# Side-chain edits in a nanobody designed against a putative antidote protein

The target is a putative addiction module antidote protein from Parachlamydiaceae.

Target sequence: MRKLQSYKEQLVERLKDSEYASAYLKACLDESFETNDIGVFQLAIRNVVEAHGGMTEISSKIDVNRESFYKSLSEKGNAKFFTLANAIKACGLEMDFHPIGV

Starting nanobody, numbered sequentially along the chain: EVQLVESGGGLVQAGGSLRLSCAASGSISDDRYQRWYRQAPGKQRELVASIDPDGDISYVDSVKGRFTISRDNAENTLYLQMNSLKPEDTAVYYCWDFDFTLGPKSYWGQGTQVTVSS

This is the structural model for those sequences.
Amino acid sequence: MRKLQSYKEQLVERLKDSEYASAYLKACLDESFETNDIGVFQLAIRNVVEAHGGMTEISSKIDVNRESFYKSLSEKGNAKFFTLANAIKACGLEMDFHPIGV
Amino acid sequence: EVQLVESGGGLVQAGGSLRLSCAASGSISDDRYQRWYRQAPGKQRELVASIDPDGDISYVDSVKGRFTISRDNAENTLYLQMNSLKPEDTAVYYCWDFDFTLGPKSYWGQGTQVTVSS
Repeated sequence: MRKLQSYKEQLVERLKDSEYASAYLKACLDESFETNDIGVFQLAIRNVVEAHGGMTEISSKIDVNRESFYKSLSEKGNAKFFTLANAIKACGLEMDFHPIGV
Repeated sequence: EVQLVESGGGLVQAGGSLRLSCAASGSISDDRYQRWYRQAPGKQRELVASIDPDGDISYVDSVKGRFTISRDNAENTLYLQMNSLKPEDTAVYYCWDFDFTLGPKSYWGQGTQVTVSS
């Protein structure tokens, strides 16, 4: 096989498409609810950050320490809601709410 | 689609050891989050150990120093080495596998029974 990219690199490339990234974050958030564990969602945001400028650029945009930001988006991370929301917004996405059943 | 099959469970005396395996088959990426859970009779399923895509490992406090999670990416197999087993470790043990890249999707094994007699 003439594969020059890992599966992770291919995912990061797909996540540059904002519609794909939106659907991806939704699916990972649903998994976090199923397992009652925010870790899947936090790691998913880290992947989207990689696709939309990387840790250095995004942490600068939202005015947080890069190392703390990286750690907060890990399995064991305890990212604050505003950190997650600001990261998502810096990646060109926003959270929206829909009534159950729509 | 991915299938997970646990093995290595059984009956063991307190203080003994068991090694659980979870073999994955199907379309497998290099970007996976893997865990062992257990469920004792009459209790909710609880997390035992995890290994994230970066290889970072964590354990529930009750098993620290006794259990070791590991994986062999060449064999697509997740392991749980259980030493110094106690009757309180009696449960059905499940592997869980989440694929960030080919999914995103999670998979559960069928479970393997571990019974520790006093």

All structures and changes in binding described here are computed from modelled interfaces, and none has been measured.

## Round 1: D30G

D30G, in the binder's CDR1, is predicted to be harmless. The aspartate rests against the target's Y7, which glycine only grazes, and the binder's L102 also loses contact with that tyrosine. These contacts appear dispensable here, but with nothing gained, the starting design remains the parent.

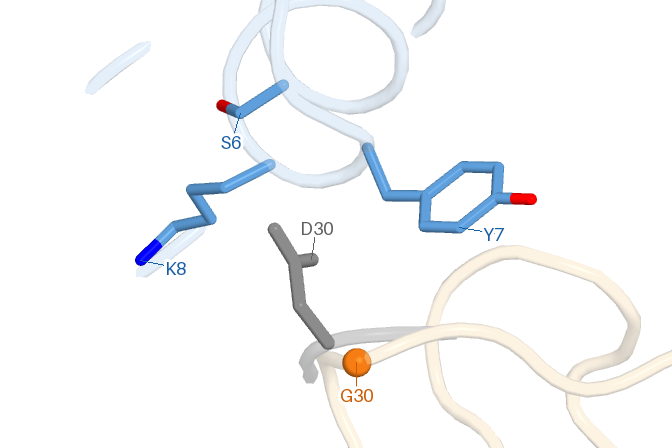
D30G beside the target's S6, Y7 and K8, with the old side chain in gray, the new one in orange and target residues in blue. In every panel, a dashed line is a polar contact in that particular model; the text goes by what most predictions agree on, which may be fewer bonds.

## Round 2: F100L

In CDR3, F100L is predicted to be very harmful and is discarded. The phenylalanine lies against C28, V40, L43 and A44, a nonpolar patch on the target's helices. With leucine, the model cannot place the binder reliably. Both residues are hydrophobic, so the patch probably needs the size or flat shape of the ring.

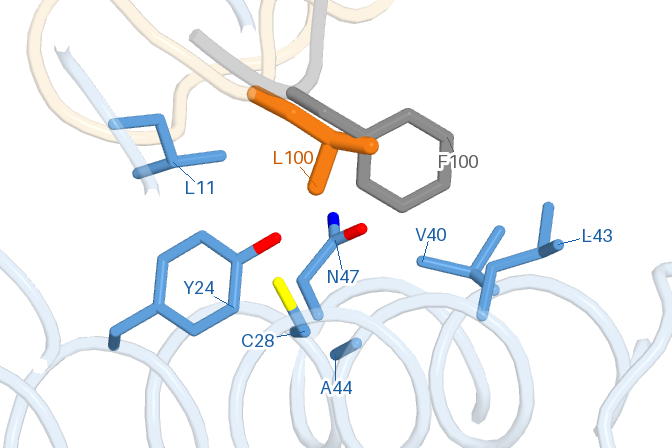
F100L with the target's L11, Y24, C28, V40, L43, A44 and N47.

## Round 3: I28F

The CDR1 edit I28F is predicted to be neutral, leaving the parent unchanged. Isoleucine and phenylalanine alike only brush the target's Y7, so the larger side chain seems to find no additional surface to cover.

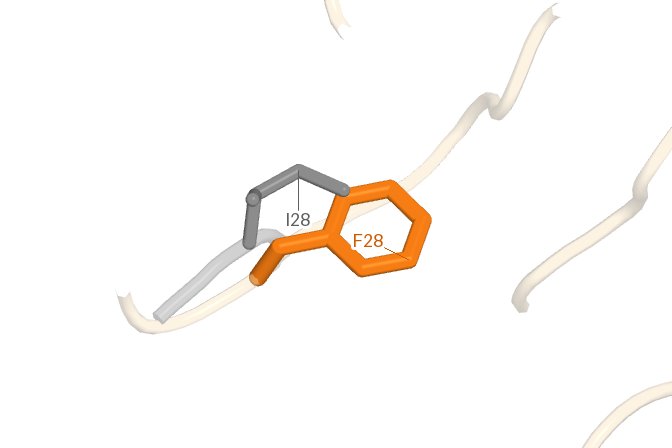
I28F, with no target residue near enough to be drawn.

## Round 4: I57V

Shortening a CDR2 side chain with I57V is predicted to be harmful, and isoleucine stays. In the parent, the backbone of I57 forms a hydrogen bond with K76 in a target loop. Valine has the same backbone groups, yet the modelled complex becomes uncertain. The contacts do not explain why.

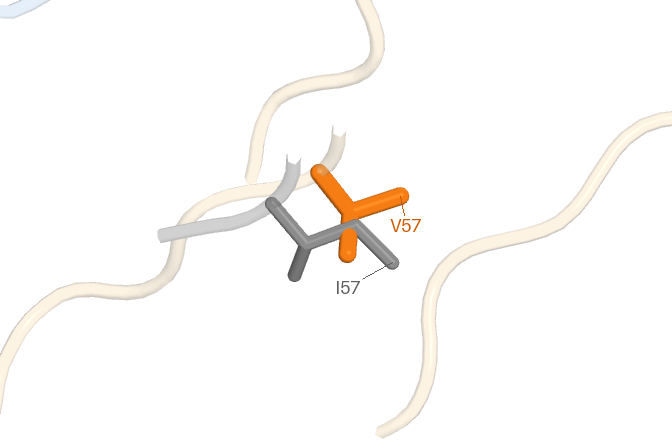
I57V, with no target residue within drawing range.

## Round 5: S106E

S106E, in CDR3, is predicted to be strongly harmful and is dropped. The serine forms a hydrogen bond with the target's E31, whereas the glutamate variant has no dependable binding geometry. A likely cause is that a small hydrogen-bond donor gives way to a longer, negative side chain facing another carboxylate.

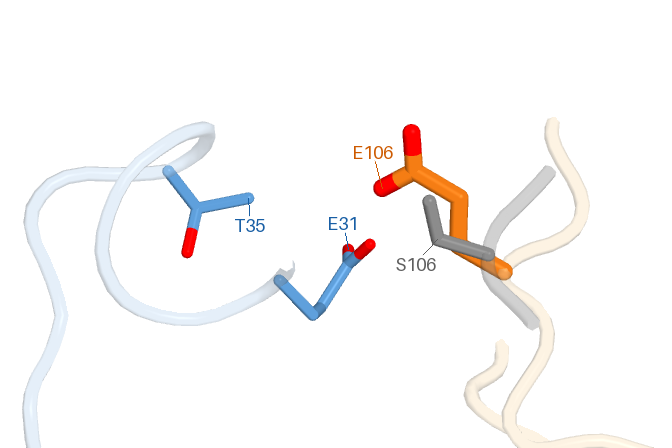
S106E next to the target's E31 and T35.

## Round 6: T101V

The prediction for T101V, also in CDR3, is that it is helpful. Threonine contacts the target's Y7 and makes a backbone hydrogen bond to R14. Valine keeps both and adds contact with the target's L11, while the binder's Y33 gains contact with the target's G39.

Exchanging a hydroxyl for a methyl preserves the branched shape and plausibly suits the nonpolar surface of Y7 and L11. This variant becomes the parent.

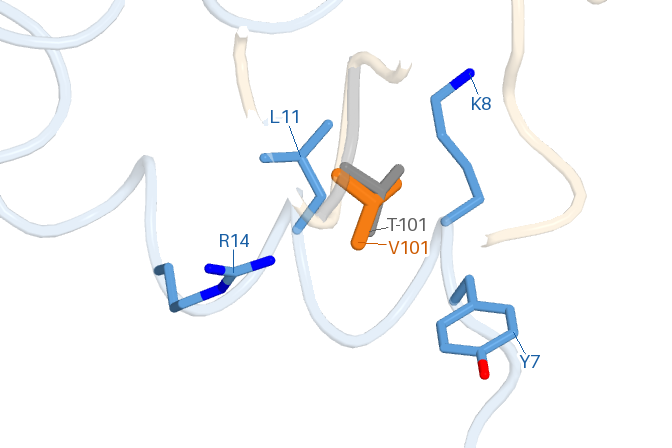
T101V among the target's Y7, K8, L11 and R14.

## Round 7: V101G

Removing that side chain with V101G is predicted to be very harmful, so valine is retained. No reliable complex emerges, although glycine could in principle still make the backbone bond to the target's R14. The loss of packing against Y7 and L11, perhaps together with a more flexible CDR3, may be responsible.

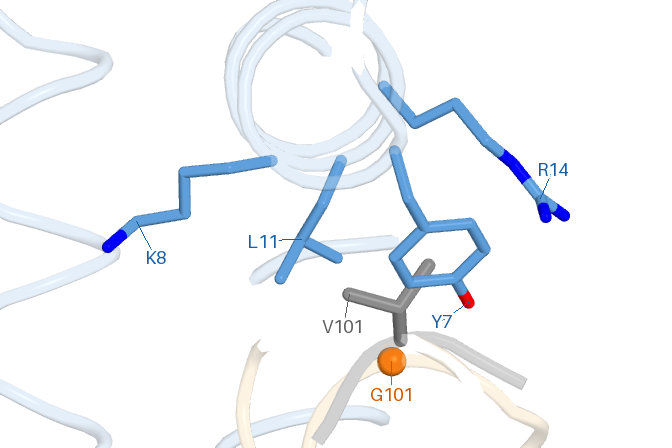
V101G with the target's Y7, K8, L11 and R14.

## Round 8: F98K

F98K is predicted to be severely harmful and is not kept. This CDR3 phenylalanine sits against the target's C28, E31 and V40, and with lysine the binder's placement becomes uncertain. Although lysine could pair with E31, a flexible, charged chain is probably a poor substitute for a ring covering C28 and V40.

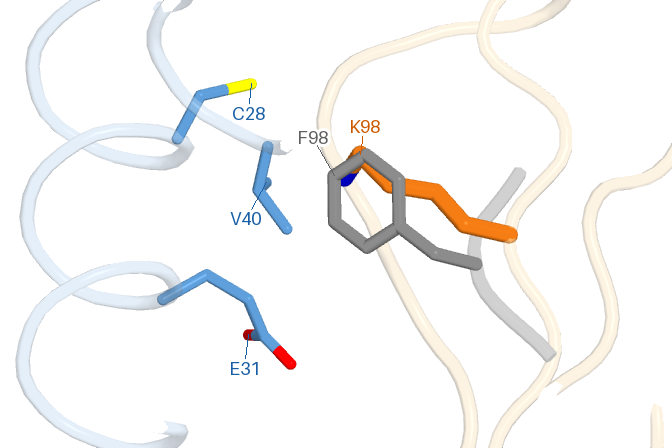
F98K facing the target's C28, E31 and V40.

## Round 9: D30N

Back in CDR1, D30N is predicted to be harmful, and the parent stands. Aspartate touches the target's Y7, while asparagine makes no consistent contact. Since glycine gave up the charge and most of that contact harmlessly, albeit in the earlier parent, neither loss readily explains this result.

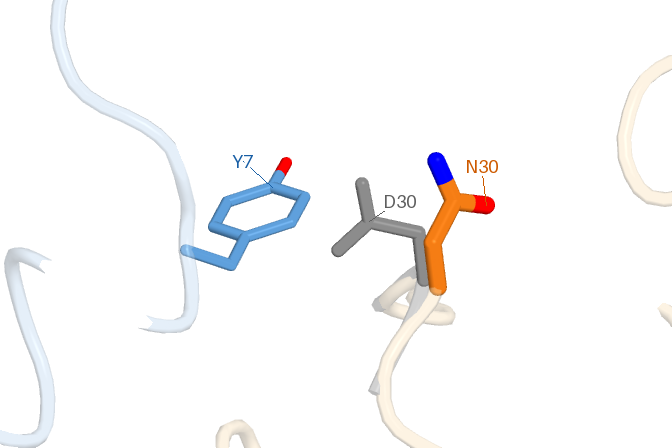
D30N near the target's Y7.

## Round 10: G103A

Adding a methyl group to CDR3 through G103A is predicted to be highly harmful, and glycine stays. Glycine only skims the target's Y20, and alanine has no lasting target contact.

The larger changes lie elsewhere. The binder's W96 loses both its hydrogen bond and its packing with the target's E31, and Y33 leaves the target's G39, although F100 gains contact with the target's C28. This suggests that glycine permits a loop conformation that alanine disturbs.

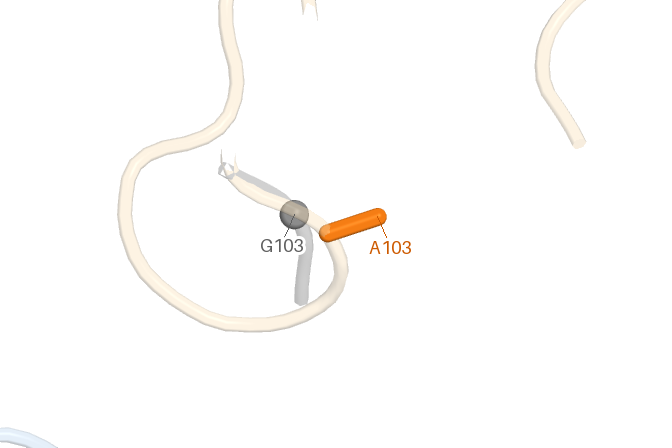
G103A, with no target residue close enough to appear.

## Round 11: D54G

D54G, in CDR2, is predicted to be very harmful and is set aside. The aspartate forms a salt bridge with R46 on a target helix. Glycine cannot supply that charge, and the model no longer settles on a binding arrangement, which suggests that the pair helps anchor CDR2.

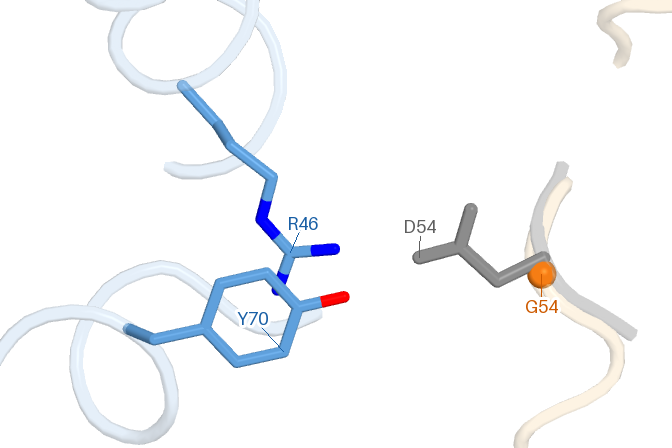
D54G alongside the target's R46 and Y70.

## Round 12: S50N

Another CDR2 edit, S50N, is predicted to be strongly harmful, so serine remains. Its hydroxyl suits a hydrogen bond with E75 in a target loop. Asparagine can also donate hydrogen bonds, but yields no trustworthy complex. Its amide may be too bulky or poorly aligned for this site.

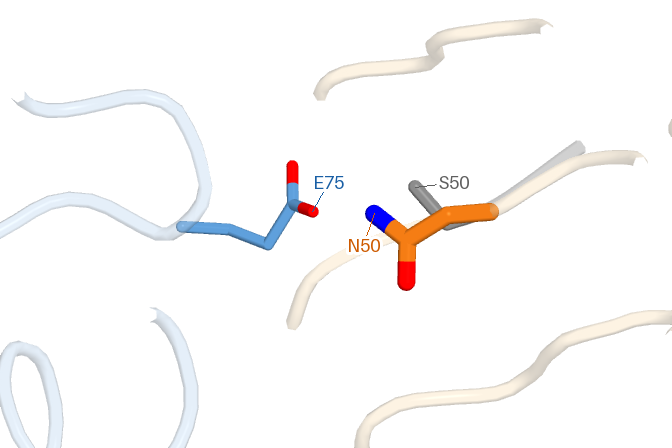
S50N beside the target's E75.

## Round 13: F100L

Tried on the parent carrying V101, F100L is again predicted to be very harmful and is rejected. Here the phenylalanine contacts the target's V40 and L43 and makes a backbone hydrogen bond to Y24. Leucine once more leaves the complex uncertain, supporting the inference that hydrophobicity alone is insufficient.

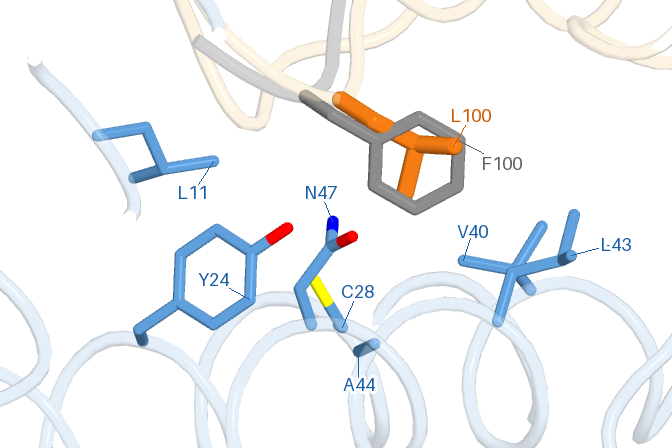
F100L amid the target's L11, Y24, C28, V40, L43, A44 and N47.

## Round 14: Y33V

Y33V, in CDR1, is predicted to be very helpful. The tyrosine lies against the target's G39, V40, L43 and E75 and forms a hydrogen bond with E75. Valine makes only faint contact with L43 and E75. The binder also loses the hydrogen bond from S58 to E75 and the contact of W96 with V40.

In exchange, the binder's R35 gains a salt bridge with E75. The smaller residue may make room for this charge pair, which appears to outweigh the lost contacts. The new parent carries T101V/Y33V.

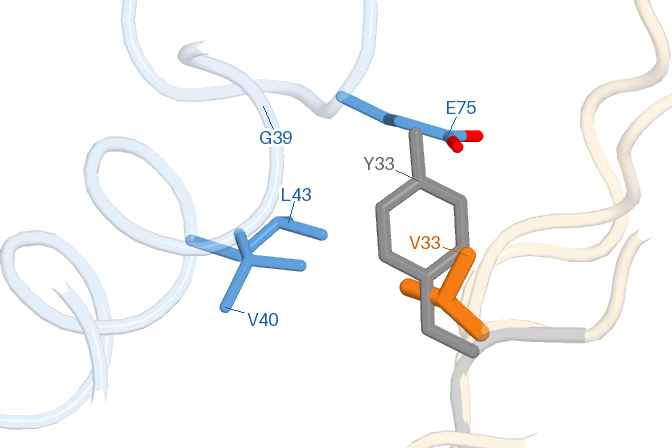
Y33V with the target's G39, V40, L43 and E75.

## Round 15: D31Q

The nearby edit D31Q is predicted to be helpful and joins the parent. Aspartate forms a salt bridge with the target's K8, whereas glutamine rests against that lysine. The longer, neutral side chain may fit better, and an exposed salt bridge can be worth little because water competes for both charges. The contacts alone do not settle the reason.

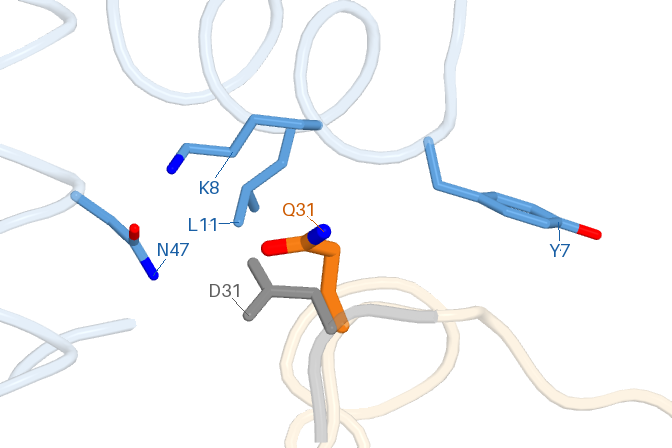
D31Q near the target's Y7, K8, L11 and N47.

## Round 16: V33Y

Restoring tyrosine with V33Y is predicted to be harmful, so valine is kept. The ring recovers its contacts with the target's G39, V40 and L43 and its hydrogen bond to E75. The binder's S58 bonds to E75 again, and F100 regains its backbone bond to the target's Y24 while losing contact with A44.

The salt bridge between the binder's R35 and E75 disappears, however. Edits in both directions thus associate this pair with the better design, without proving it the cause.

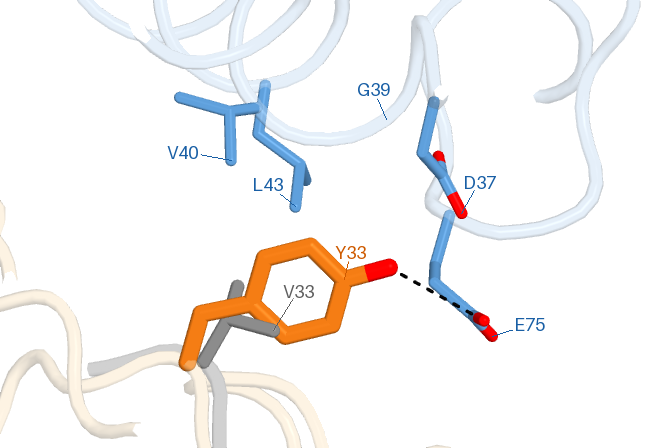
V33Y with the target's D37, G39, V40, L43 and E75.

## The final design and what the target favors

The best design carries D31Q/Y33V/T101V. It is predicted to be far better than the start, and its interface is modelled with confidence.

Final sequence: EVQLVESGGGLVQAGGSLRLSCAASGSISDQRVQRWYRQAPGKQRELVASIDPDGDISYVDSVKGRFTISRDNAENTLYLQMNSLKPEDTAVYYCWDFDFVLGPKSYWGQGTQVTVSS

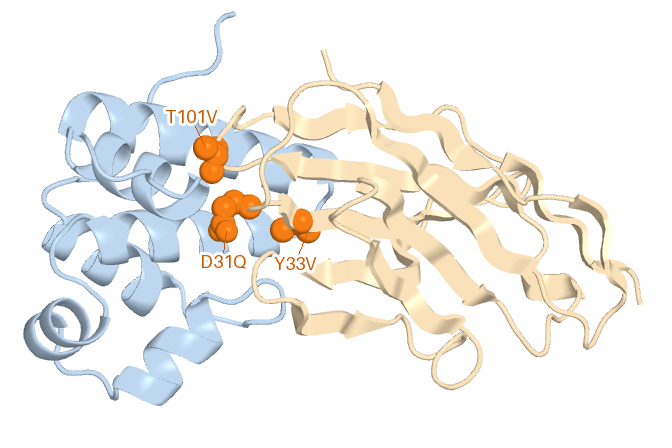
The final complex, with the target in pale blue, the binder in pale orange and the side chains that differ from the start as orange spheres.

The predictions favor a hydrophobic CDR3 laid across the target's helices. The binder's F98 and F100 cover the patch formed by the target's C28, V40, L43 and A44, and a branched, nonpolar residue at 101 meets Y7 and L11. Glycine at 103 probably preserves the loop's shape.

Around this core, the model prefers closely matched polar partners: the binder's D54 for the target's R46, small hydroxyls at 50 and 106 for E75 and E31, and R35 for both D37 and E75. Valine is favored over tyrosine at binder position 33, and glutamine over aspartate at 31, so more contacts or an extra salt bridge need not improve a design.

The predictions argue against replacing the rings at binder positions 98 and 100 with lysine and leucine respectively, removing the side chains at 54 or 101, enlarging 50 or 103, and placing an acid at 106 opposite the target's E31. They also disfavor the seemingly conservative I57V and D30N, for reasons the contacts leave open.